Editing a nanobody against a cyanobacterial DUF4327 protein

The starting design is a nanobody of 119 residues that rests its CDR3 loop against a DUF4327 domain-containing protein from Cyanobacterium aponinum. Nothing here comes from a binding measurement; every structure and outcome is predicted.

Target sequence, possibly a single domain: MPRKQVIHPMVKLQQKVSSLVNSQIISPDDSIGKIALLFGSDWAFLKSELISFGFSMQDPVRDLLVVQKWDD

Starting design: QVQLAETGGGLVQPGGARTLSCAASESIVRLKGMGWYRQAPGKPRELVAEIDTDGTTNYGDSLKGRFTISRDNAANTVNLQMNNLAPEDTALYYCNANLGRKRATLEYWGQGTQVTVSS

Co-folded model of the target and the binder:
């Protein structure tokens, strides 16, 4: 049976943010709110989720990169 | 953001002892847990010891009995007492900490401190 691969939305966010930092498009010191335009129409959902996990738009992007576990 | 600073590394003779210390930029009573890992060149990083918020400890399988982890809440440090050191204990020792943020766990690492056991 082919296994359905569903990546947690926050893990997917982390992966994209990591790629953007590695490509130097954004800095780990940039605020989370600054990256909004890079996510387009998905941002409303992602912002709501980040707030529910305890992040603010003022937090640095690097805080997303060090999350080990996202508790649903 | 938690910054971790390791101290206590250096050169030691076989059979010797050494204490590593890890100072945290946040109060360690706010952290979910702290621990020590080590990595020798060409080898995977391995758990040495960890201590949680209630003081429960866990040690790497081959290290029990020689190494002791402890917390000093007043000094805001986590310490690793290493006894009867051998050349196979030569490694870069990293401090690790976990911070709880509502529904997420953030993991932080120090830069590491080198322990070298000469033959």
């Amino acid at each position: 049976m082919p296994r359905k691969q569903v990546i947690h939305p926050m893990v997917k966010l982390q992966q994209k943010v990591s790629s953007l930092v590695n490509s130097q498009i954004i800095s780990p010191d940039d605020s989370i709110g600054k990256i909004a335009l890079l996510f387009g129409s998905d941002w409303a959902f992602l912002k709501s989720e980040l707030i529910s996990f305890g992040f603010s738009m003022q937090d640095p992007v690097r805080d997303l990169l060090v999350v080990q576990k996202w508790d649903d | 953001q938690v910054q971790l600073a390791e101290t206590g590394g250096g050169l030691v003779q076989p059979g010797g002892a050494r204490t590593l210390s890890c100072a945290a930029s946040e109060s360690i009573v706010r952290l979910k847990g702290m621990g020590w890992y080590r990595q020798a060149p060409g080898k995977p990083r391995e758990l040495v010891a960890e201590i949680d918020t209630d003081g429960t400890t866990n040690y790497g399988d081959s290290l029990k009995g020689r190494f002791t982890i402890s917390r000093d809440n007043a000094a805001n440090t986590v310490n690793l007492q290493m006894n009867n050191l051998a050349p196979e204990d030569t490694a870069l020792y990293y401090c690790n900490a976990n911070l709880g943020r509502k529904r997420a766990t953030l993991e932080y690492w120090g830069q590491g401190t080198q322990v070298t056991v000469s033959s």

Numbering runs sequentially along each chain, without an antibody scheme. The binder's Thr105 and Glu107 pair backbone to backbone with the target's Val66, Gln68 and Lys69, while its Ala104 and Leu106 lie against a nonpolar patch around target Phe55. Binder Arg101 and Arg103 reach target aspartates, and framework Gln1 hydrogen-bonds to target Arg62.

Each step is compared with the parent, the best design so far. Edits are always to the binder.

Q: Is Arg103Ser+Leu106Ile predicted to weaken or strengthen association with the target?

A: Weaken it, greatly. In the parent's CDR3, Arg103 hydrogen-bonds to target Ser52, packs against Phe53 and forms a salt bridge with Asp72, while Leu106 nestles among target Phe55, Asp63, Val66 and Val67. The variant cannot be placed reliably. Lost reach and charge at 103 or altered shape at 106 could be responsible.

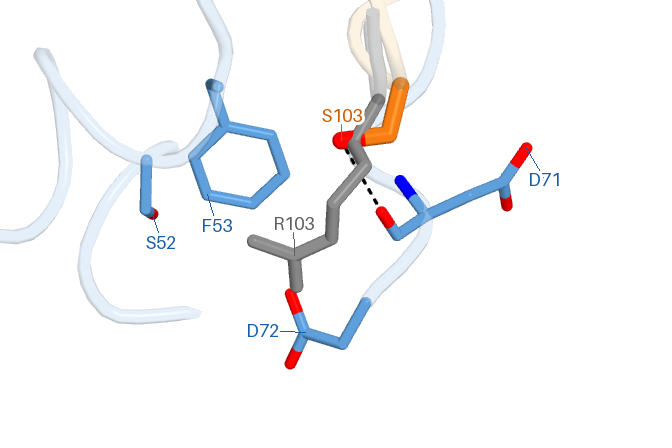
Arg103Ser beside target Ser52, Phe53, Asp71 and Asp72, with the old side chain gray, the new one orange and target residues blue. Each close-up shows one of several predicted models, with close polar atoms joined by dashes; the description keeps to bonds found in a majority of the models.

Q: True or false: Ala104Leu strengthens predicted binding.

A: False; it gets much weaker. Ala104 sets its methyl group against the target's Phe55 and Trp70, and with leucine no dependable pose emerges. A greasy side chain ought to suit those rings, so the likely trouble is lack of room.

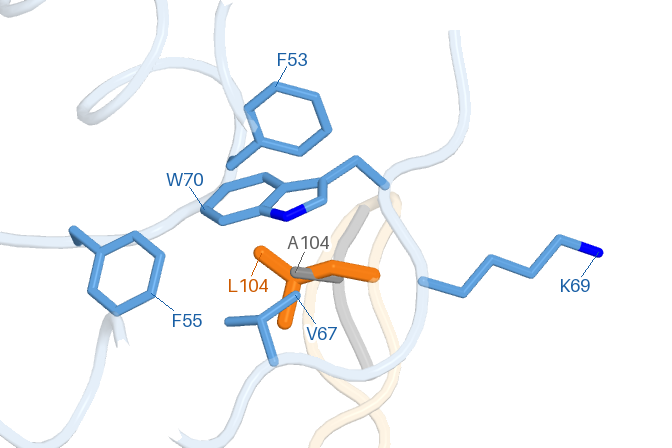
Ala104Leu among target Phe53, Phe55, Val67 and Trp70.

Q: Is Lys102Leu+Leu106Phe computed to be affinity-enhancing, affinity-reducing or neutral?

A: Strongly affinity-reducing. Lys102 rests on target Gly54 in the parent, and Leu106 sits between the target's Phe55 and valines. The variant's placement is uncertain. It gives up a positive charge near an acidic surface and adds a bulky ring at 106, and the two effects cannot be separated.

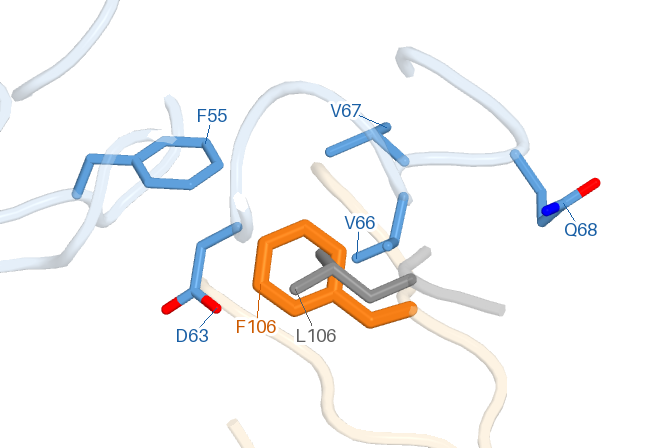
Leu106Phe with target Phe55, Asp63, Val66 and Val67.

Q: Which label fits the prediction for Ala104Ile: beneficial, detrimental or neutral?

A: Highly detrimental. Alanine's contact with target Phe55 and Trp70 again gives way to an unresolved pose. Isoleucine branches closer to the backbone than leucine, yet both fare badly, which points to size as the problem.

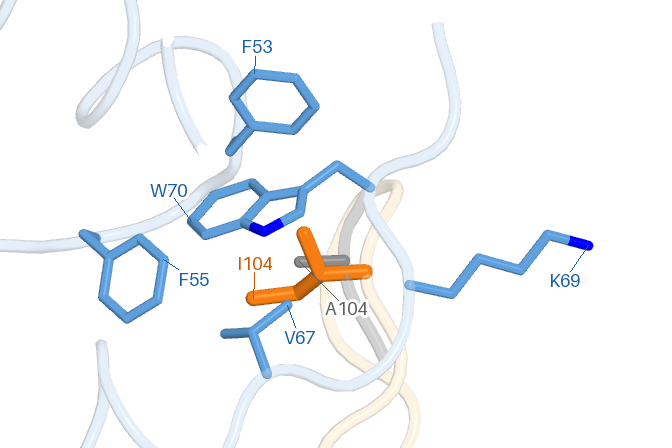
Ala104Ile among target Phe53, Phe55, Val67 and Trp70.

Q: Does predicted binding drop with Glu107Ser?

A: No, it climbs. Serine keeps the backbone bond to target Val66 and the packing on Gln68, though it loses glutamate's hydrogen bond to Gln68. The contacts alone do not explain the gain; shedding a negative charge near an aspartate-rich face may. This variant becomes the parent.

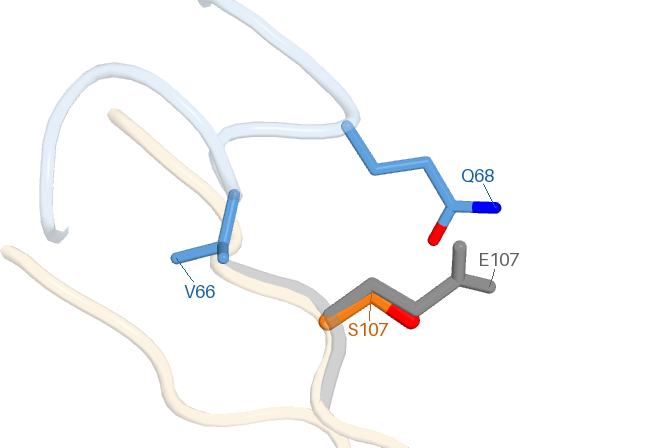
Glu107Ser next to target Val66 and Gln68.

Q: Does Thr53Ser+Gly100Lys weaken or strengthen the modelled association?

A: It strengthens it. Binder position 53, in CDR2, makes no lasting target contact with either residue. Gly100 in CDR3 makes none either, but Lys100 forms a salt bridge with target Asp71. Binder Arg101 and Lys102 now pack on target Gly54 while losing hydrogen bonds to the target's backbone, and Gln1 lets go of target Arg62. The new bridge is a plausible cause, although neither edit is tested alone. Both carry forward.

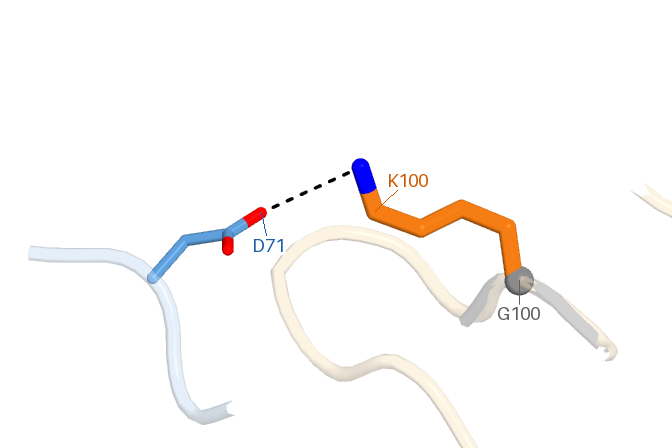
Gly100Lys with target Asp71.

Q: True or false: Arg103Leu is predicted to improve binding.

A: False; the prediction is weaker binding. In this parent Arg103 no longer bridges to target Asp72, but still hydrogen-bonds to Ser52 and the backbone of Asp71. Leucine keeps the backbone pairing with target Phe53 and Asp71 and packs against both, yet has no polar tip for arginine's other bonds. That loss probably outweighs the packing.

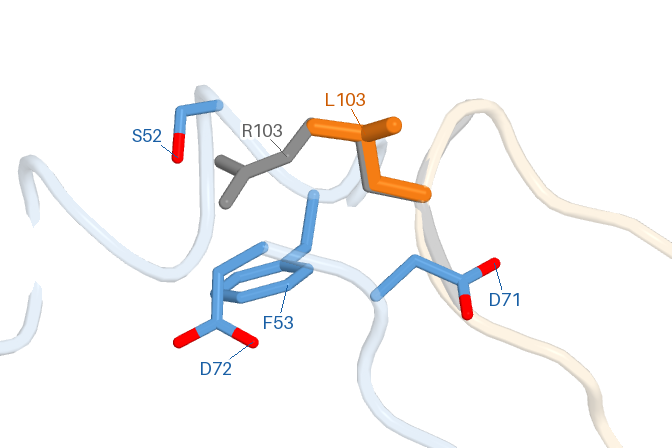
Arg103Leu beside target Ser52, Phe53 and Asp71.

Q: How does Ser107Asp classify in the model: affinity-enhancing, affinity-reducing or neutral?

A: Affinity-reducing. Aspartate keeps serine's contacts with target Val66 and Gln68, and hydrogen bonds even appear elsewhere, including one from binder Tyr108 to target Asp63. Since glutamate also trails serine here, negative charge is the likeliest liability.

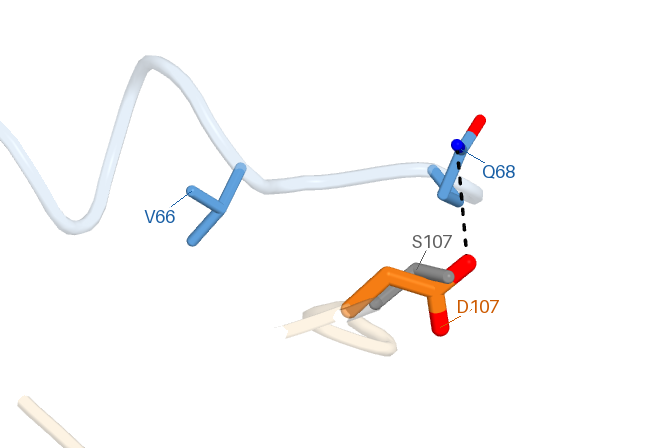
Ser107Asp next to target Val66 and Gln68.

Q: Is Ala104Gln expected to be beneficial, detrimental or neutral?

A: Severely detrimental. Where alanine tucks against target Phe55 and Trp70, glutamine leaves the complex without a trustworthy arrangement. A flexible, polar side chain does no better than the greasy ones, as a cramped site would suggest.

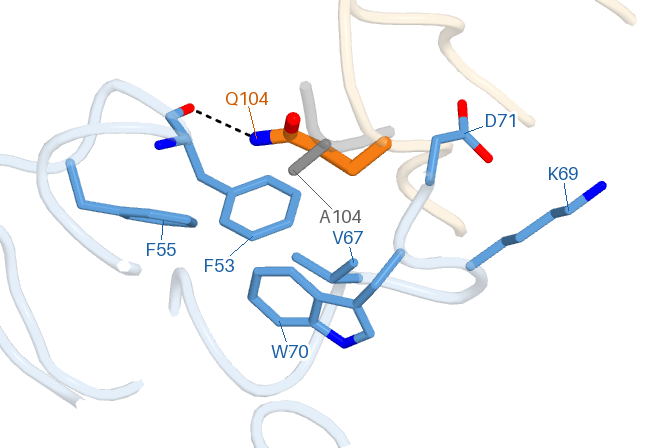
Ala104Gln among target Phe53, Phe55, Val67 and Trp70.

Q: With Arg103Gln, does computed binding fall?

A: Yes, sharply. Glutamine holds the backbone pairing with target Phe53 and Asp71 and packs on both, but misses arginine's bonds to Ser52 and the Asp71 backbone. Polarity without arginine's length and charge seems insufficient. The contacts do not reveal why the drop exceeds leucine's.

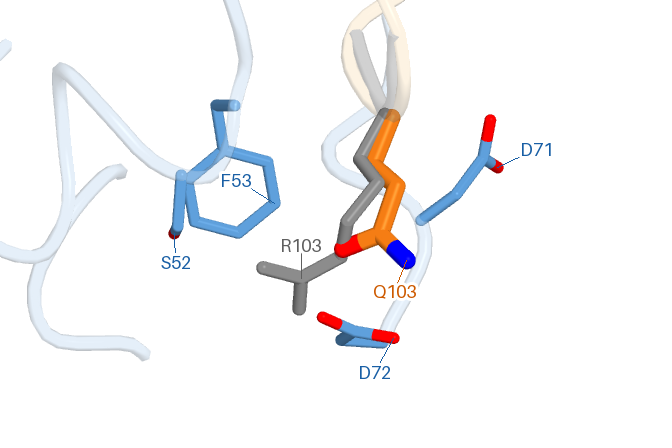
Arg103Gln beside target Ser52, Phe53 and Asp71.

Q: Is Arg103Val expected to weaken or strengthen the association?

A: Weaken it, by a wide margin. The model finds no convincing pose. Valine cannot supply arginine's side-chain bonds to target Ser52 and Asp71, and its branching next to the backbone may also disturb the loop's fit.

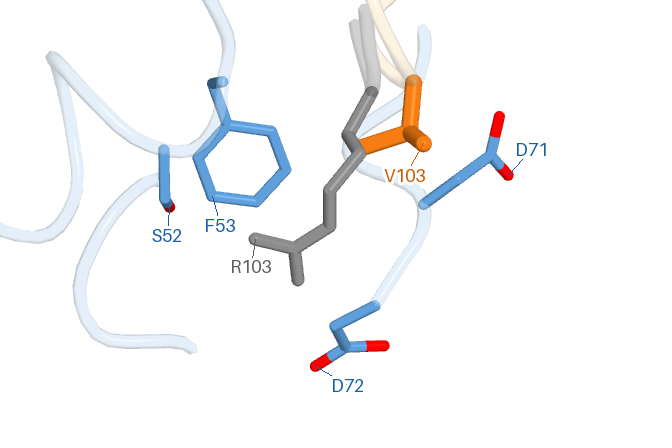
Arg103Val beside target Ser52, Phe53 and Asp71.

Q: True or false: Asn98Leu strengthens modelled binding.

A: True, it improves. Position 98, near the base of CDR3, only grazes target Gln68 with either residue, and binder Gln1 regains its hydrogen bond to target Arg62. So small a change in contacts leaves the reason open; leucine might help steady the loop. This variant is the new parent.

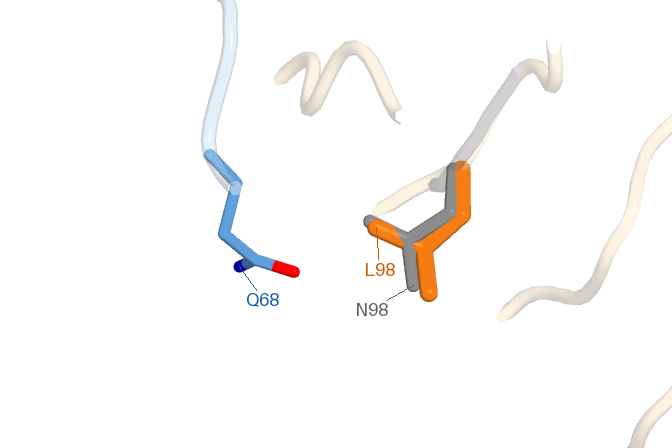
Asn98Leu near target Gln68.

Q: Would the prediction class Arg101Phe as affinity-enhancing, affinity-reducing or neutral?

A: Affinity-reducing. Phenylalanine still packs on target Gly54 and Phe55, but the salt bridges to Asp59 and Asp63 vanish, and binder Ala104 loses its packing on Phe55. A new bond from binder Tyr108 to target Asp63 evidently does not compensate. Charge appears to matter at 101.

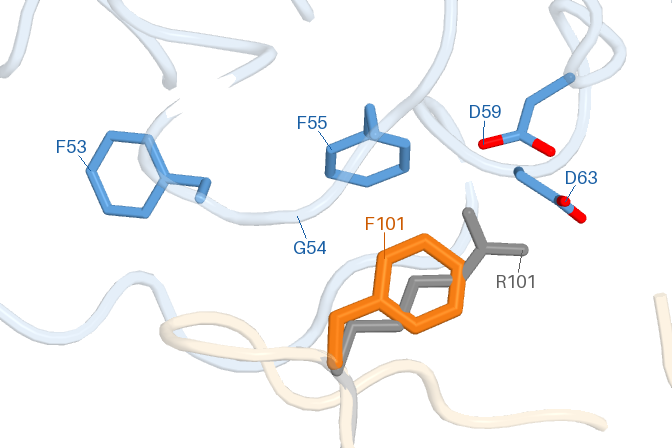
Arg101Phe with target Gly54, Phe55, Asp59 and Asp63.

Q: Choose a predicted label for Arg103Leu+Ser107Gly: beneficial, detrimental or neutral.

A: Very detrimental. Leu103 again lacks arginine's side-chain bonds to target Ser52 and Asp71. Gly107 keeps the backbone bond to target Val66 but stops packing on Gln68. The fall is larger than for Arg103Leu alone, hinting that glycine adds a cost, though that earlier step has a different parent.

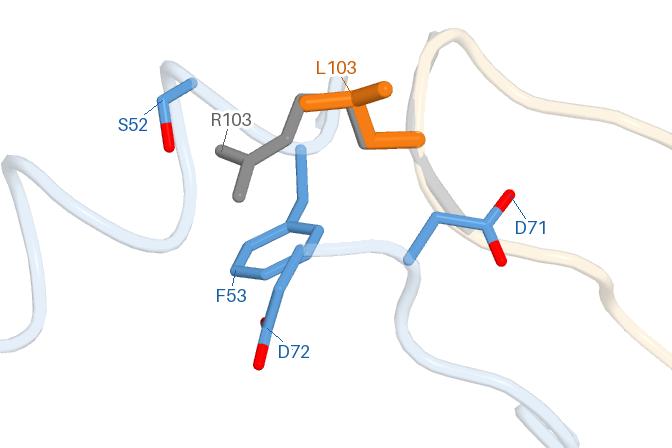
Arg103Leu beside target Ser52, Phe53 and Asp71.

Q: Does Lys102Arg lower predicted binding?

A: No, it holds about steady. Lysine's packing on target Gly54 is exchanged for a backbone hydrogen bond with Phe53. Both residues are long and positive, which may make them interchangeable here. The parent keeps its lysine.

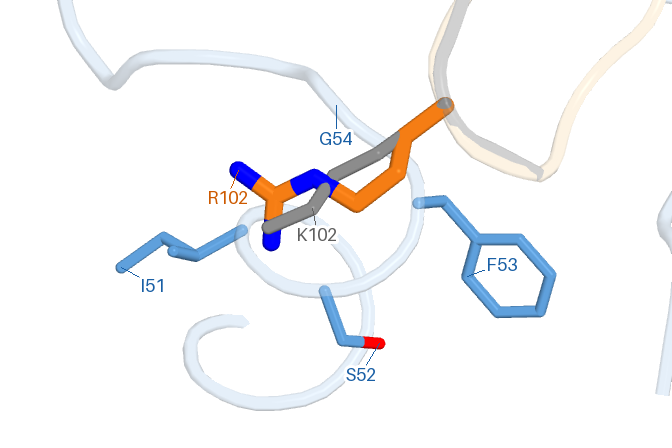
Lys102Arg near target Ser52, Phe53 and Gly54.

Q: Does Arg103Gly weaken or strengthen the computed association?

A: It weakens it. Glycine retains only the backbone pairing with target Asp71, losing the contacts with Ser52 and Phe53, while binder Ala104 picks up packing on target Val67. It costs less than glutamine or valine, so the penalties here do not simply track side-chain size.

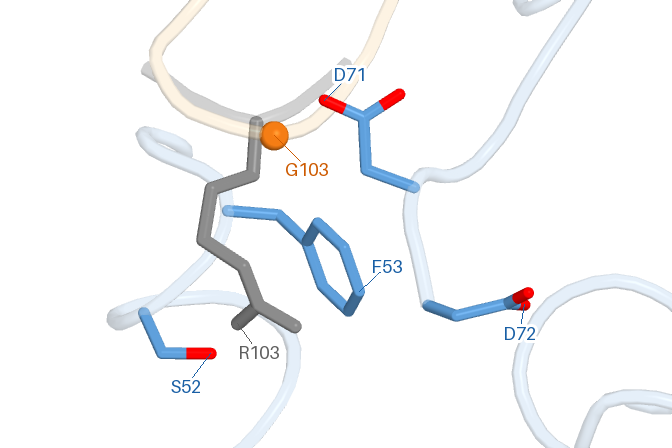
Arg103Gly beside target Ser52, Phe53 and Asp71.

The best design overall carries Thr53Ser+Asn98Leu+Gly100Lys+Glu107Ser. It is predicted to bind far better than the starting design, with a confidently modelled interface.

Final design: QVQLAETGGGLVQPGGARTLSCAASESIVRLKGMGWYRQAPGKPRELVAEIDSDGTTNYGDSLKGRFTISRDNAANTVNLQMNNLAPEDTALYYCNALLKRKRATLSYWGQGTQVTVSS

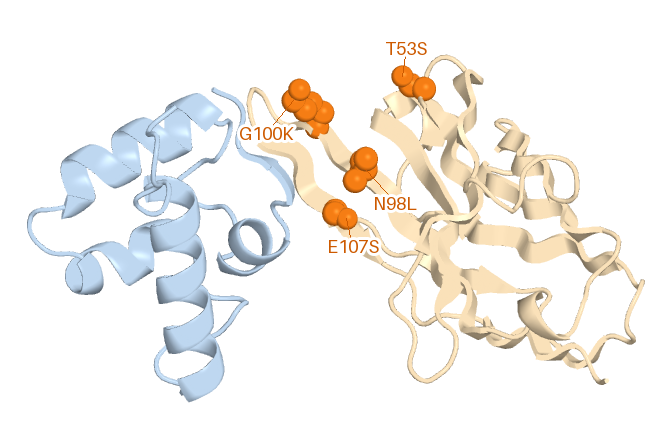
The whole final complex, with the target pale blue, the binder pale orange and side chains that differ from the start as orange spheres.

For this target, the predictions favor a CDR3 that pairs its backbone with the target at binder positions 103, 105 and 107 and offers positive charge to the nearby aspartates. They favor arginine at 101, facing target Asp59 and Asp63, and at 103, where every replacement tried loses ground. Lysine at 100 reaches target Asp71, though its benefit is not isolated, and 102 accepts lysine or arginine.

Against the target's Phe53, Phe55 and Trp70, the predictions favor tiny alanine at binder position 104. Leucine remains the choice at 106, although its alternatives appear only in paired edits. Small, neutral serine is preferred at 107, and leucine over asparagine at 98. The changes to avoid are added bulk at 104, an acid at 107 and loss of the arginine at 101 or 103.